# Mutating a nanobody against a Streptomycetaceae immunity protein

The target is immunity protein 10 of a polymorphic toxin system from Streptomycetaceae.

Target sequence: MAHEPLVTVETADFSVTYVLALDDDPETVEDVDAIIRARDSKKGWTATCMTPRMIAEEMDHRSTTGECAGGLYLRIPDIVIVREGGLDAMTRALVDLFGRYGMDTDVLPCFEDDEDEDD

Starting nanobody, numbered sequentially along the chain: QVQLQESGGGLVQPGGSLRLSCAASGFTSDPPSMSWVRQAPGEGREWVSSILVDIGRPFYAKSVKGRFTIARDNVKNTLYLLMDSLKSDDTAVYYCAKSKNFEIGSYDSWGQGTQVTVSS

Here is the predicted structure of the unmutated complex.
């Protein structure tokens, strides 16, 4: 049976699908990619949700590989920094973000699904 | 009729690299996403990577993140998977797939697959 690395959380105005590894704990995960879809349109957004701890670990890792000038910087265009881990905290952050900026915003990189045909 | 054809598989030593290609034809418009899915012998299919075609945003299974790169050439209508630092666990038939949304197991079209074998 294929693994299901995707976990979808529904909110009032959007759904968010998180990319998890099989051994990630949804209650504590600290680094997760997300795709957000409006309920009432074809509009969507992407986010990379990370805690400060995971940002530091990522920069430390790059100091060993040489990437990003040896970990001097980290550039993730759709980053959302969430103080604590877990999908609940990350979802609450996204709900607040969209509540503040509205669902017609480009506060995160946005896309639209195909209009009529995708055959 | 949508047609997807994978190529670029082969035998490689651990730590090696491969580039898979997926030639796509028959689209009336770009799909929302395209994906790579792999299947080892006796196992179910495992999602590997997807790209949101409109904005070019890649997504990766955590087992391959940092080692694999998905990319699409919109002019040639070709999807790529650049695989670095290959491990024996990466041995599988790799399939290119299209779907209406970012969803494992709900692919609209997919190809015949290309074999990748990583052996020491």
């Amino acid at each position: 049976m294929a693994h299901e690395p995707l976990v979808t959380v529904e909110t009032a105005d959007f759904s968010v699908t998180y990319v998890l590894a099989l051994d990630d704990d949804p209650e504590t995960v600290e680094d997760v990619d997300a795709i957000i879809r409006a309920r009432d349109s074809k509009k969507g957004w992407t986010a990379t949700c990370m805690t400060p701890r995971m940002i530091a670990e990522e920069m430390d890792h790059r100091s060993t590989t040489g990437e990003c000038a040896g970990g001097l910087y980290l550039r993730i265009p759709d980053i959302v920094i969430v103080r604590e881990g877990g999908l609940d905290a990350m979802t609450r952050a996204l709900v607040d973000l969209f509540g503040r900026y509205g669902m017609d915003t480009d506060v995160l990189p946005c896309f639209e699904d195909d209009e009529d045909e995708d055959d | 009729q949508v047609q997807l054809q994978e190529s670029g598989g082969g035998l490689v030593q651990p730590g090696g690299s491969l580039r898979l290609s997926c030639a796509a034809s028959g689209f009336t418009s770009d799909p929302p996403s395209m994906s790579w899915v792999r299947q080892a012998p006796g196992e179910g299919r495992e999602w590997v990577s997807s790209i949101l075609v409109d904005i070019g945003r890649p997504f990766y299974a955590k087992s391959v993140k940092g080692r694999f790169t998905i990319a699409r050439d919109n002019v040639k209508n070709t999807l790529y998977l650049l695989m670095d630092s290959l491990k024996s666990d990466d041995t599988a038939v790799y399939y290119c797939a299209k779907s209406k949304n970012f969803e494992i197991g709900s692919y609209d079209s997919w190809g015949q697959g290309t074999q990748v074998t990583v052996s020491s």

All structures and binding changes here are computed predictions, not laboratory measurements.

## Trial 1: F59L and F102M

Does the F59L/F102M nanobody bind more tightly than the starting design, our first reference?

Prediction: No, binding is weaker. In the reference, binder F59 in CDR2 rests against target D33, I35 and T46, while binder F102 in CDR3 grazes target I35 and R37. Leucine may cover less surface than the ring at 59, but the variant cannot be placed reliably enough to tell.

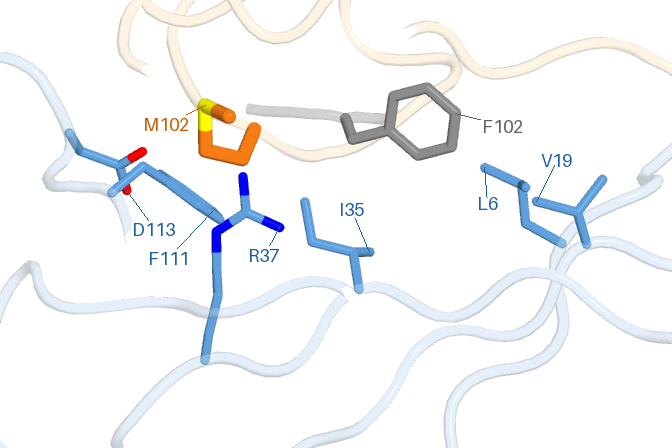
F102M overlaid on the reference pose near target I35, R37 and F111, with the old side chain gray, the new one orange and target residues blue. Here and below, any dashes link polar atoms that lie close in one sampled model; a bond that most other predictions lack is treated as absent in the text.

## Trial 2: D54E and G105R

Compared with the reference, does D54E/G105R improve binding?

Prediction: Yes, binding improves. Binder D54 in CDR2 only brushes target F111 and E112; the longer glutamate lies against the former and hydrogen-bonds to the latter's backbone. In CDR3, where glycine has no steady contact, binder R105 meets target L6 and forms a salt bridge and backbone hydrogen bond with target E4. Extra reach plausibly helps at either site, and both mutations carry forward.

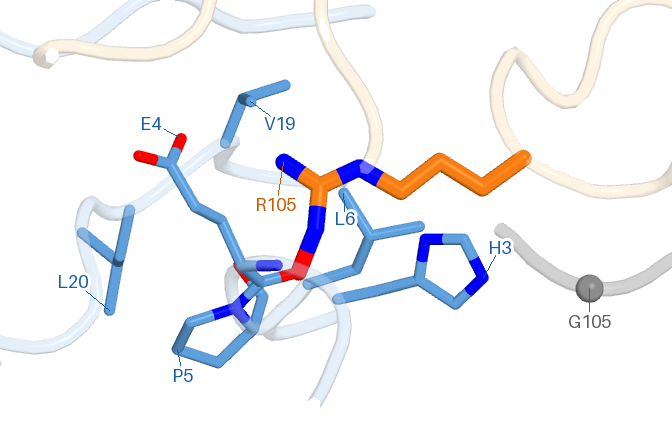
G105R near target E4 and L6, with the old binder overlaid on the new pose.

## Trial 3: R57T and R105Y

Should R57T/R105Y count as a gain-of-binding variant?

Prediction: No, it loses a great deal of binding. Binder R57 in CDR2 forms salt bridges with target D33 and D78 and hydrogen bonds with target T48 and the A47 backbone. Threonine is short and neutral, and tyrosine at 105 likewise has no charge for target E4. Either loss could matter, though the variant has no trustworthy pose.

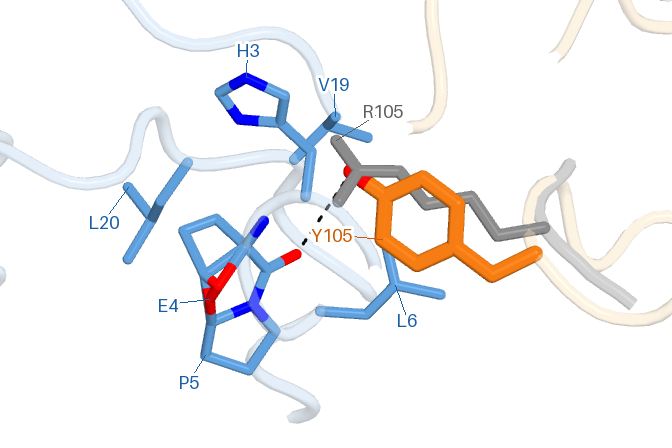
R105Y beside target E4, P5 and L6.

## Trial 4: D30N and F102M

Does D30N/F102M hold the target more tightly than the reference?

Prediction: No, binding is essentially unchanged. Binder position 30 in CDR1 has no steady contact either way. Binder M102 keeps phenylalanine's contacts with target F111 and D113, and its backbone hydrogen-bonds to target R37 and D113. The ring appears dispensable, but neither mutation is kept.

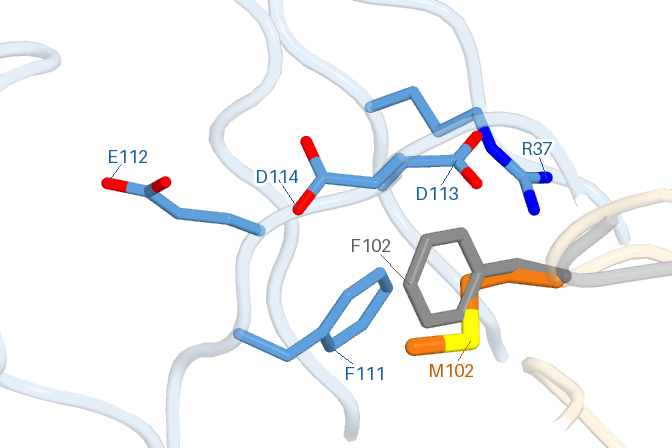
F102M among target R37, F111 and D113.

## Trial 5: D30N and R105G

Is binding improved in the D30N/R105G version?

Prediction: No, binding declines. Binder N30 merely skims target D114, while returning to glycine at 105 removes the contacts with target E4 and L6. Since D30N also appears in the neutral trial 4, the missing arginine is the likelier cause.

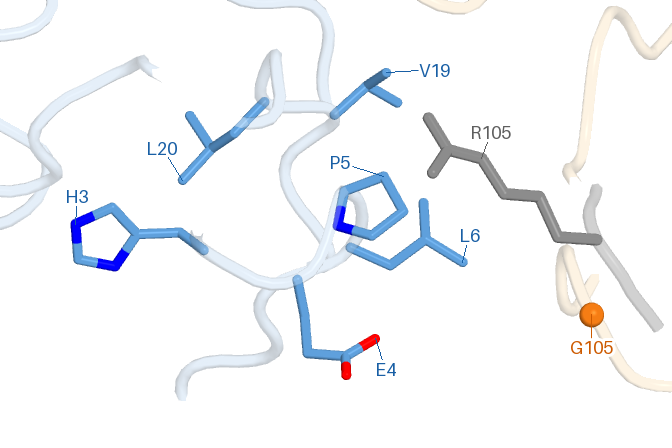
R105G beside target E4, L6 and V19.

## Trial 6: S29K, P32L, F102P and I104G

Do S29K, P32L, F102P and I104G together gain binding?

Prediction: Yes, they gain binding. Two previously unengaged CDR1 positions reach the target: binder K29 pairs with target D114 in the acidic tail, and binder L32 nestles against target F111 and D113. In CDR3, proline at 102 keeps target R37 and F111 while trading E112 and D113 for I35. Binder G104 gives up isoleucine's contact with target V19, and binder E103 gains a salt bridge to target R37. No single mutation can be credited, and all four join the reference.

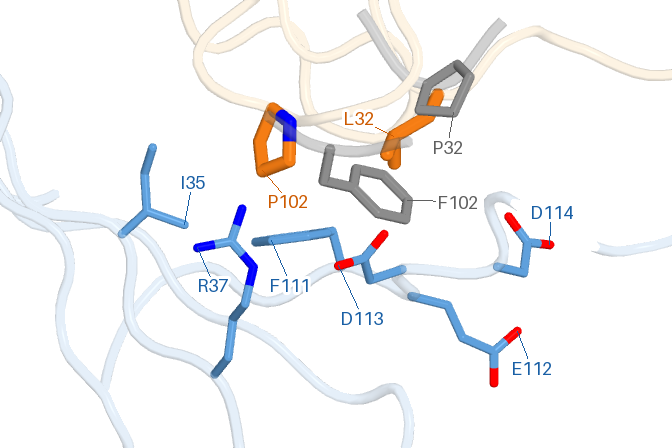
F102P and P32L around target I35, R37, F111 and D113.

## Trial 7: G56D and E103V

Does G56D/E103V bind more tightly than the reference?

Prediction: No, binding is weaker. Valine at binder position 103 keeps target L6 and I35 and adds V19, but forfeits the salt bridge to target R37. Binder position 56 has no steady contact before or after, though replacing a flexible glycine could strain CDR2; neighboring R57 does lose its packing against target D33.

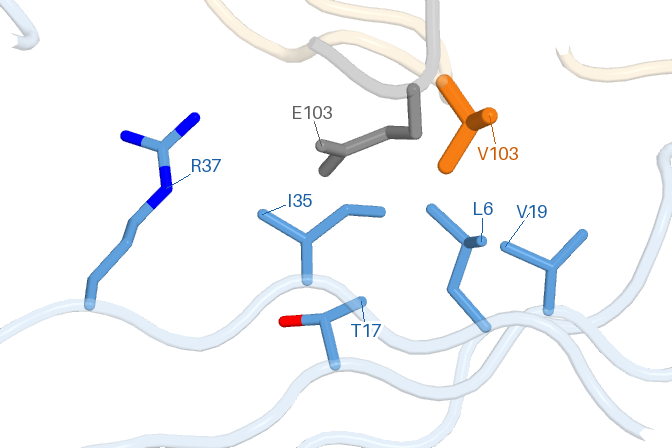
E103V among target L6, V19, I35 and R37.

## Trial 8: N101E and E103V

Against the reference, does N101E/E103V improve binding?

Prediction: Yes, binding improves, and both mutations are kept. The contacts do not explain why. Binder position 101 in CDR3 only grazes target R37 either way, while binder V103 retains target I35 but loses L6 and the R37 salt bridge. That bridge seems optional, which casts suspicion on G56D in trial 7.

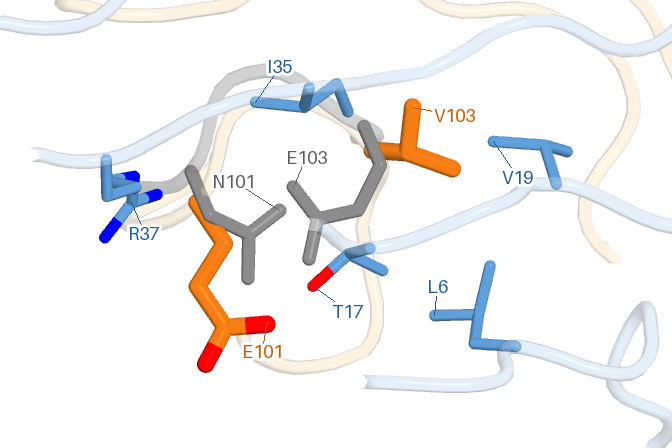
E103V and N101E near target L6, I35 and R37.

## Trial 9: L52N and E101H

Is L52N/E101H a gain-of-binding variant?

Prediction: No, it loses binding sharply. Binder L52 in CDR2 sits against target F111, whereas binder E101 hardly reaches target R37. Polar asparagine is probably a poor substitute beside the aromatic ring, but no dependable pose emerges to confirm this.

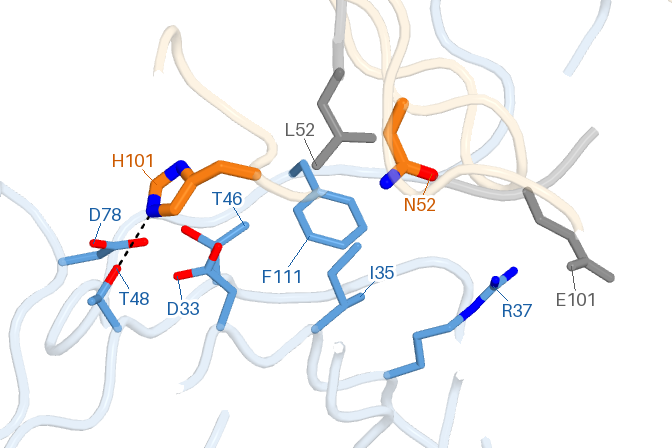
L52N and E101H with target I35, R37 and F111.

## Trial 10: L32R and R105L

Does L32R/R105L grip the target more tightly than the reference?

Prediction: No, binding is weaker. Binder L32 touches target F111, D113 and E115, with a backbone hydrogen bond to the last. Arginine gains a salt bridge to target D113 and a hydrogen bond to the E112 backbone, but leaves F111 and E115. Binder K98 also loses its salt bridge to target E115. Leucine at 105 still reaches target L6, so position 32 looks more responsible.

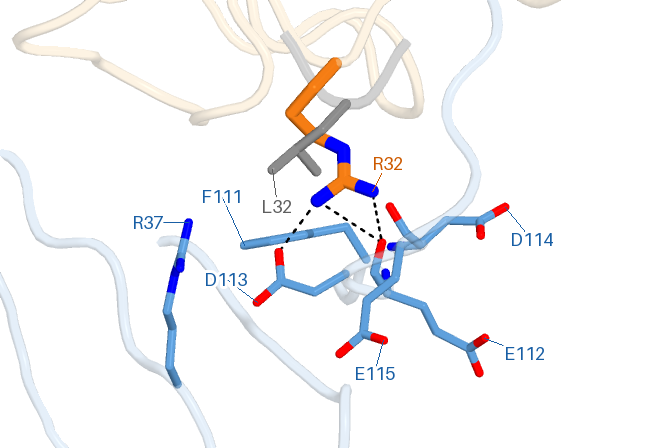
L32R beside target F111, E112, D113 and E115.

## Trial 11: L52F, R57I, E101Q and P102Q

Does combining L52F, R57I, E101Q and P102Q improve on the reference?

Prediction: No, binding declines steeply. Isoleucine cannot reproduce binder R57's salt bridges and hydrogen bonds. The mutations at 52 and 102 also alter two partners of target F111, while E101Q neutralizes a marginal contact. With the variant's placement uncertain, the blame cannot be divided.

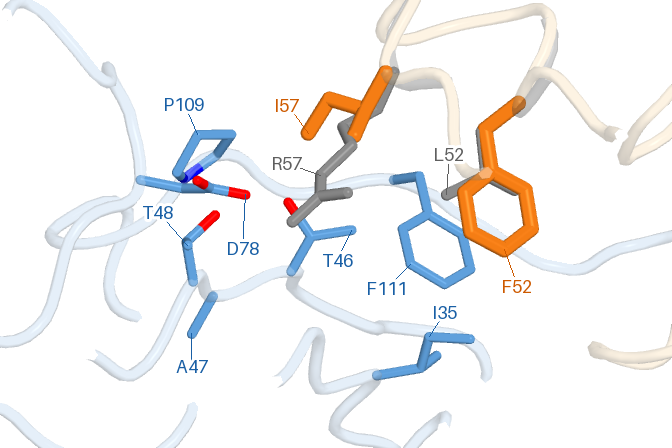
R57I and L52F overlaid on the reference pose near target T48, D78 and F111.

## Trial 12: L32G and R105K

Should L32G/R105K be considered a gain in binding?

Prediction: No, it suffers a large loss. Glycine at binder position 32 abandons all of leucine's contacts, and binder P102 also slips off target F111. Lysine at 105 preserves the charge but no longer touches target L6. Lost nonpolar contact at both sites is a plausible cause.

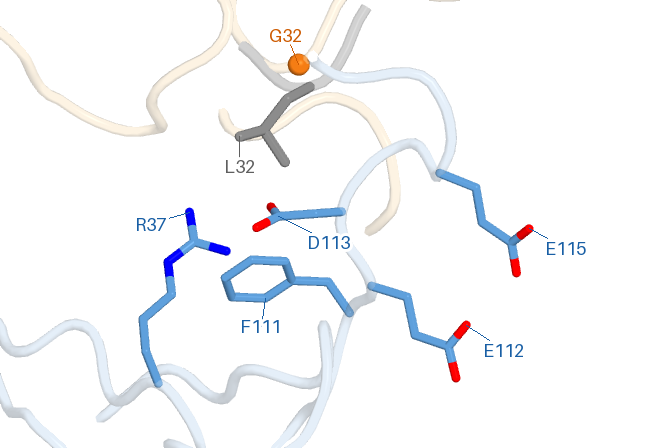
L32G near target F111, D113 and E115.

## Trial 13: E101D and R105F

Is E101D/R105F a tighter binder than the reference?

Prediction: No, binding is about the same, and the reference stays. The shorter binder D101 drops a faint contact with target R37, while binder F105 keeps target L6 and adds H3. In this background, reaching the target from 105 may matter more than charge.

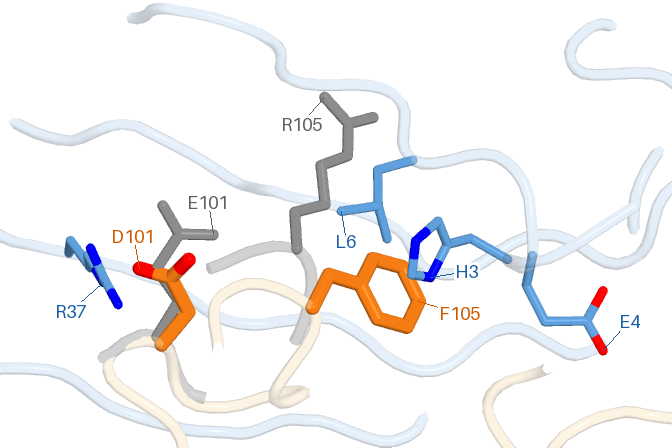
R105F and E101D with target H3, L6 and R37.

## Trial 14: L32R and V103L

Does the L32R/V103L version show improved binding?

Prediction: No, binding declines. Leucine at binder position 103 extends valine's contact with target I35 to L6 and V19. Binder R32, however, again pairs with target D113 while leaving F111 and E115. The echo of trial 10 suggests that this salt bridge cannot replace leucine's fit.

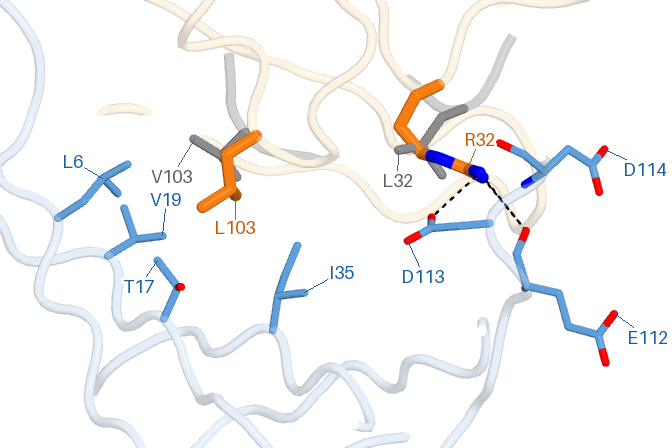
L32R and V103L with target L6, V19, I35 and D113.

## Trial 15: K29T and R57N

Does K29T/R57N gain binding?

Prediction: No, it loses heavily. Both mutations remove positive charges from acidic partners: binder K29 from target D114, and binder R57 from target D33 and D78. Losing those attractions probably matters, although no reliable complex is available to inspect.

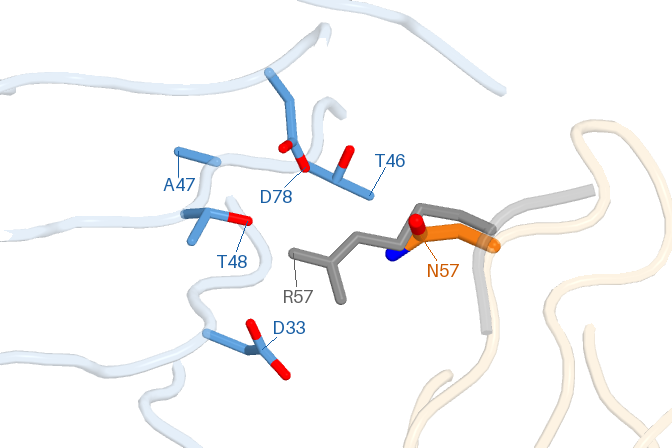
R57N near target D33, T48 and D78.

## Trial 16: K29D, L32N, P102L and Y107L

With K29D, L32N, P102L and Y107L, does the nanobody bind more tightly?

Prediction: No, binding is far weaker. Binder D29 loses target D114, as might be expected of like charges, and binder N32 only brushes the tail that leucine holds. Binder L102 keeps target I35 but not R37 or F111, and L107 in CDR3 loses tyrosine's contact with target M1. Any of these could contribute.

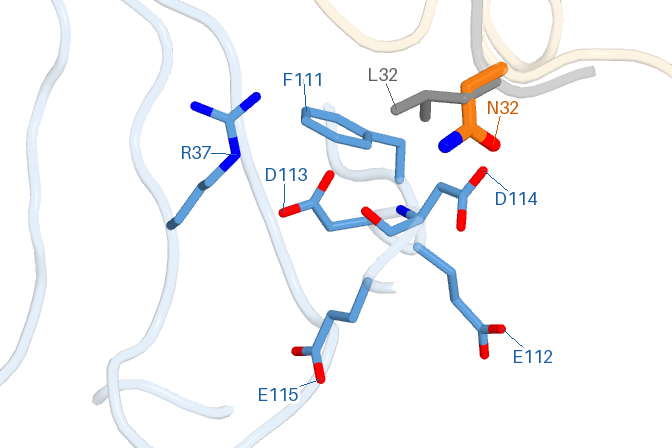
L32N beside target F111, D113, D114 and E115.

## Trial 17: P31Y and R57Y

Relative to the reference, does P31Y/R57Y improve binding?

Prediction: No, binding falls sharply. Binder P31 in CDR1 scarcely meets target E115, though it may shape its loop. Tyrosine at 57 can hydrogen-bond but offers no positive charge to target D33 and D78. That is a likely problem, but the variant's pose is uncertain.

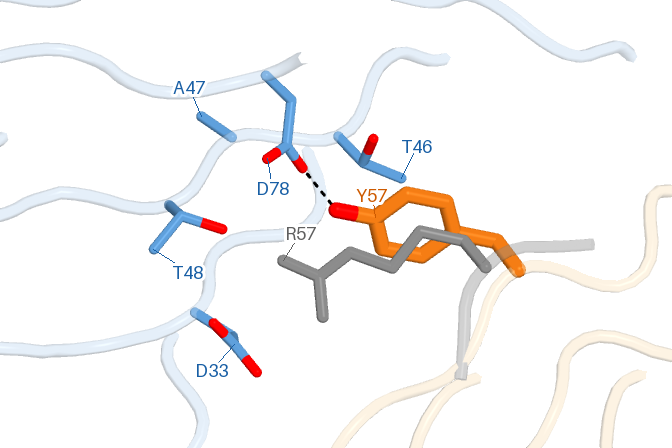
R57Y among target D33, T46 and D78.

## Trial 18: L32F and R57H

Does L32F/R57H qualify as a gain-of-binding variant?

Prediction: No, the loss is large. Phenylalanine adds bulk where binder L32 meets target F111. Histidine, shorter than arginine and mostly neutral, seems unlikely to span target D33 and D78. As with every R57 replacement tried, no convincing pose results.

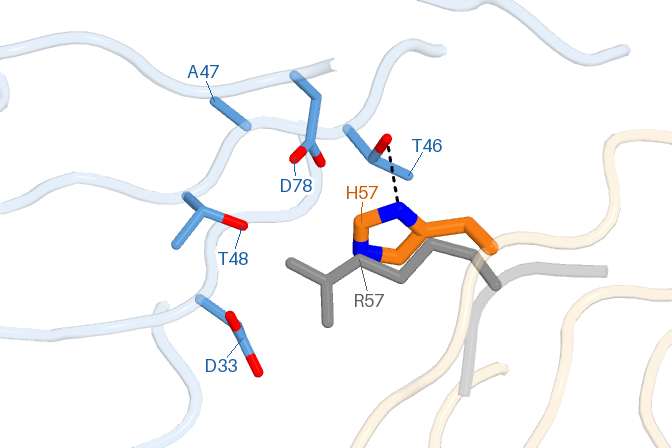
R57H beside target D33, A47, T48 and D78.

## What this target wants from a binder

The best design comes from trial 8 and carries S29K, P32L, D54E, N101E, F102P, E103V, I104G and G105R. It is predicted to bind far better than the start, through a confidently modelled interface.

Final sequence: QVQLQESGGGLVQPGGSLRLSCAASGFTKDPLSMSWVRQAPGEGREWVSSILVEIGRPFYAKSVKGRFTIARDNVKNTLYLLMDSLKSDDTAVYYCAKSKEPVGRSYDSWGQGTQVTVSS

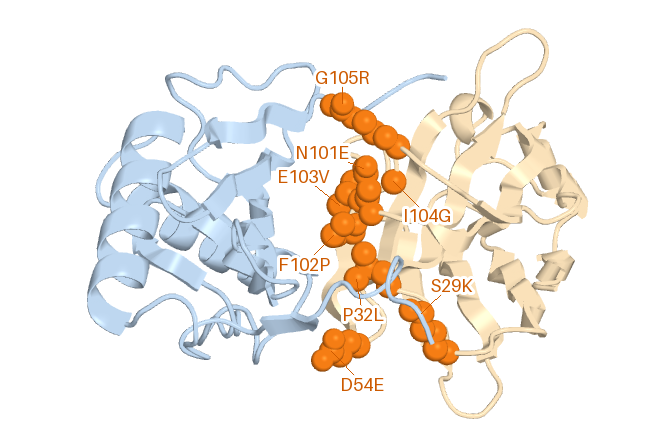
The final complex, with the target pale blue, the binder pale orange and side chains that differ from the start as orange spheres.

The predictions favor positive charges placed against the target's acids: binder R57 at target D33 and D78, and binder K29 and K98 at target D114 and E115. They also favor nonpolar cover for target F111 from binder L32, L52 and P102, with E54 alongside. Binder F59 and V103 cover target I35, while arginine or phenylalanine at 105 reaches target L6. Framework residues, including binder W47 and K62, add contacts that remain untested.

Because mutations always come in groups, individual liabilities are inferred. Still, the predictions argue most consistently against replacing binder R57 or L32, and also against making position 52 polar, removing the positive charge at 29, or shrinking 105 to glycine. Even on this acidic target, they favor leucine over another arginine beside target F111.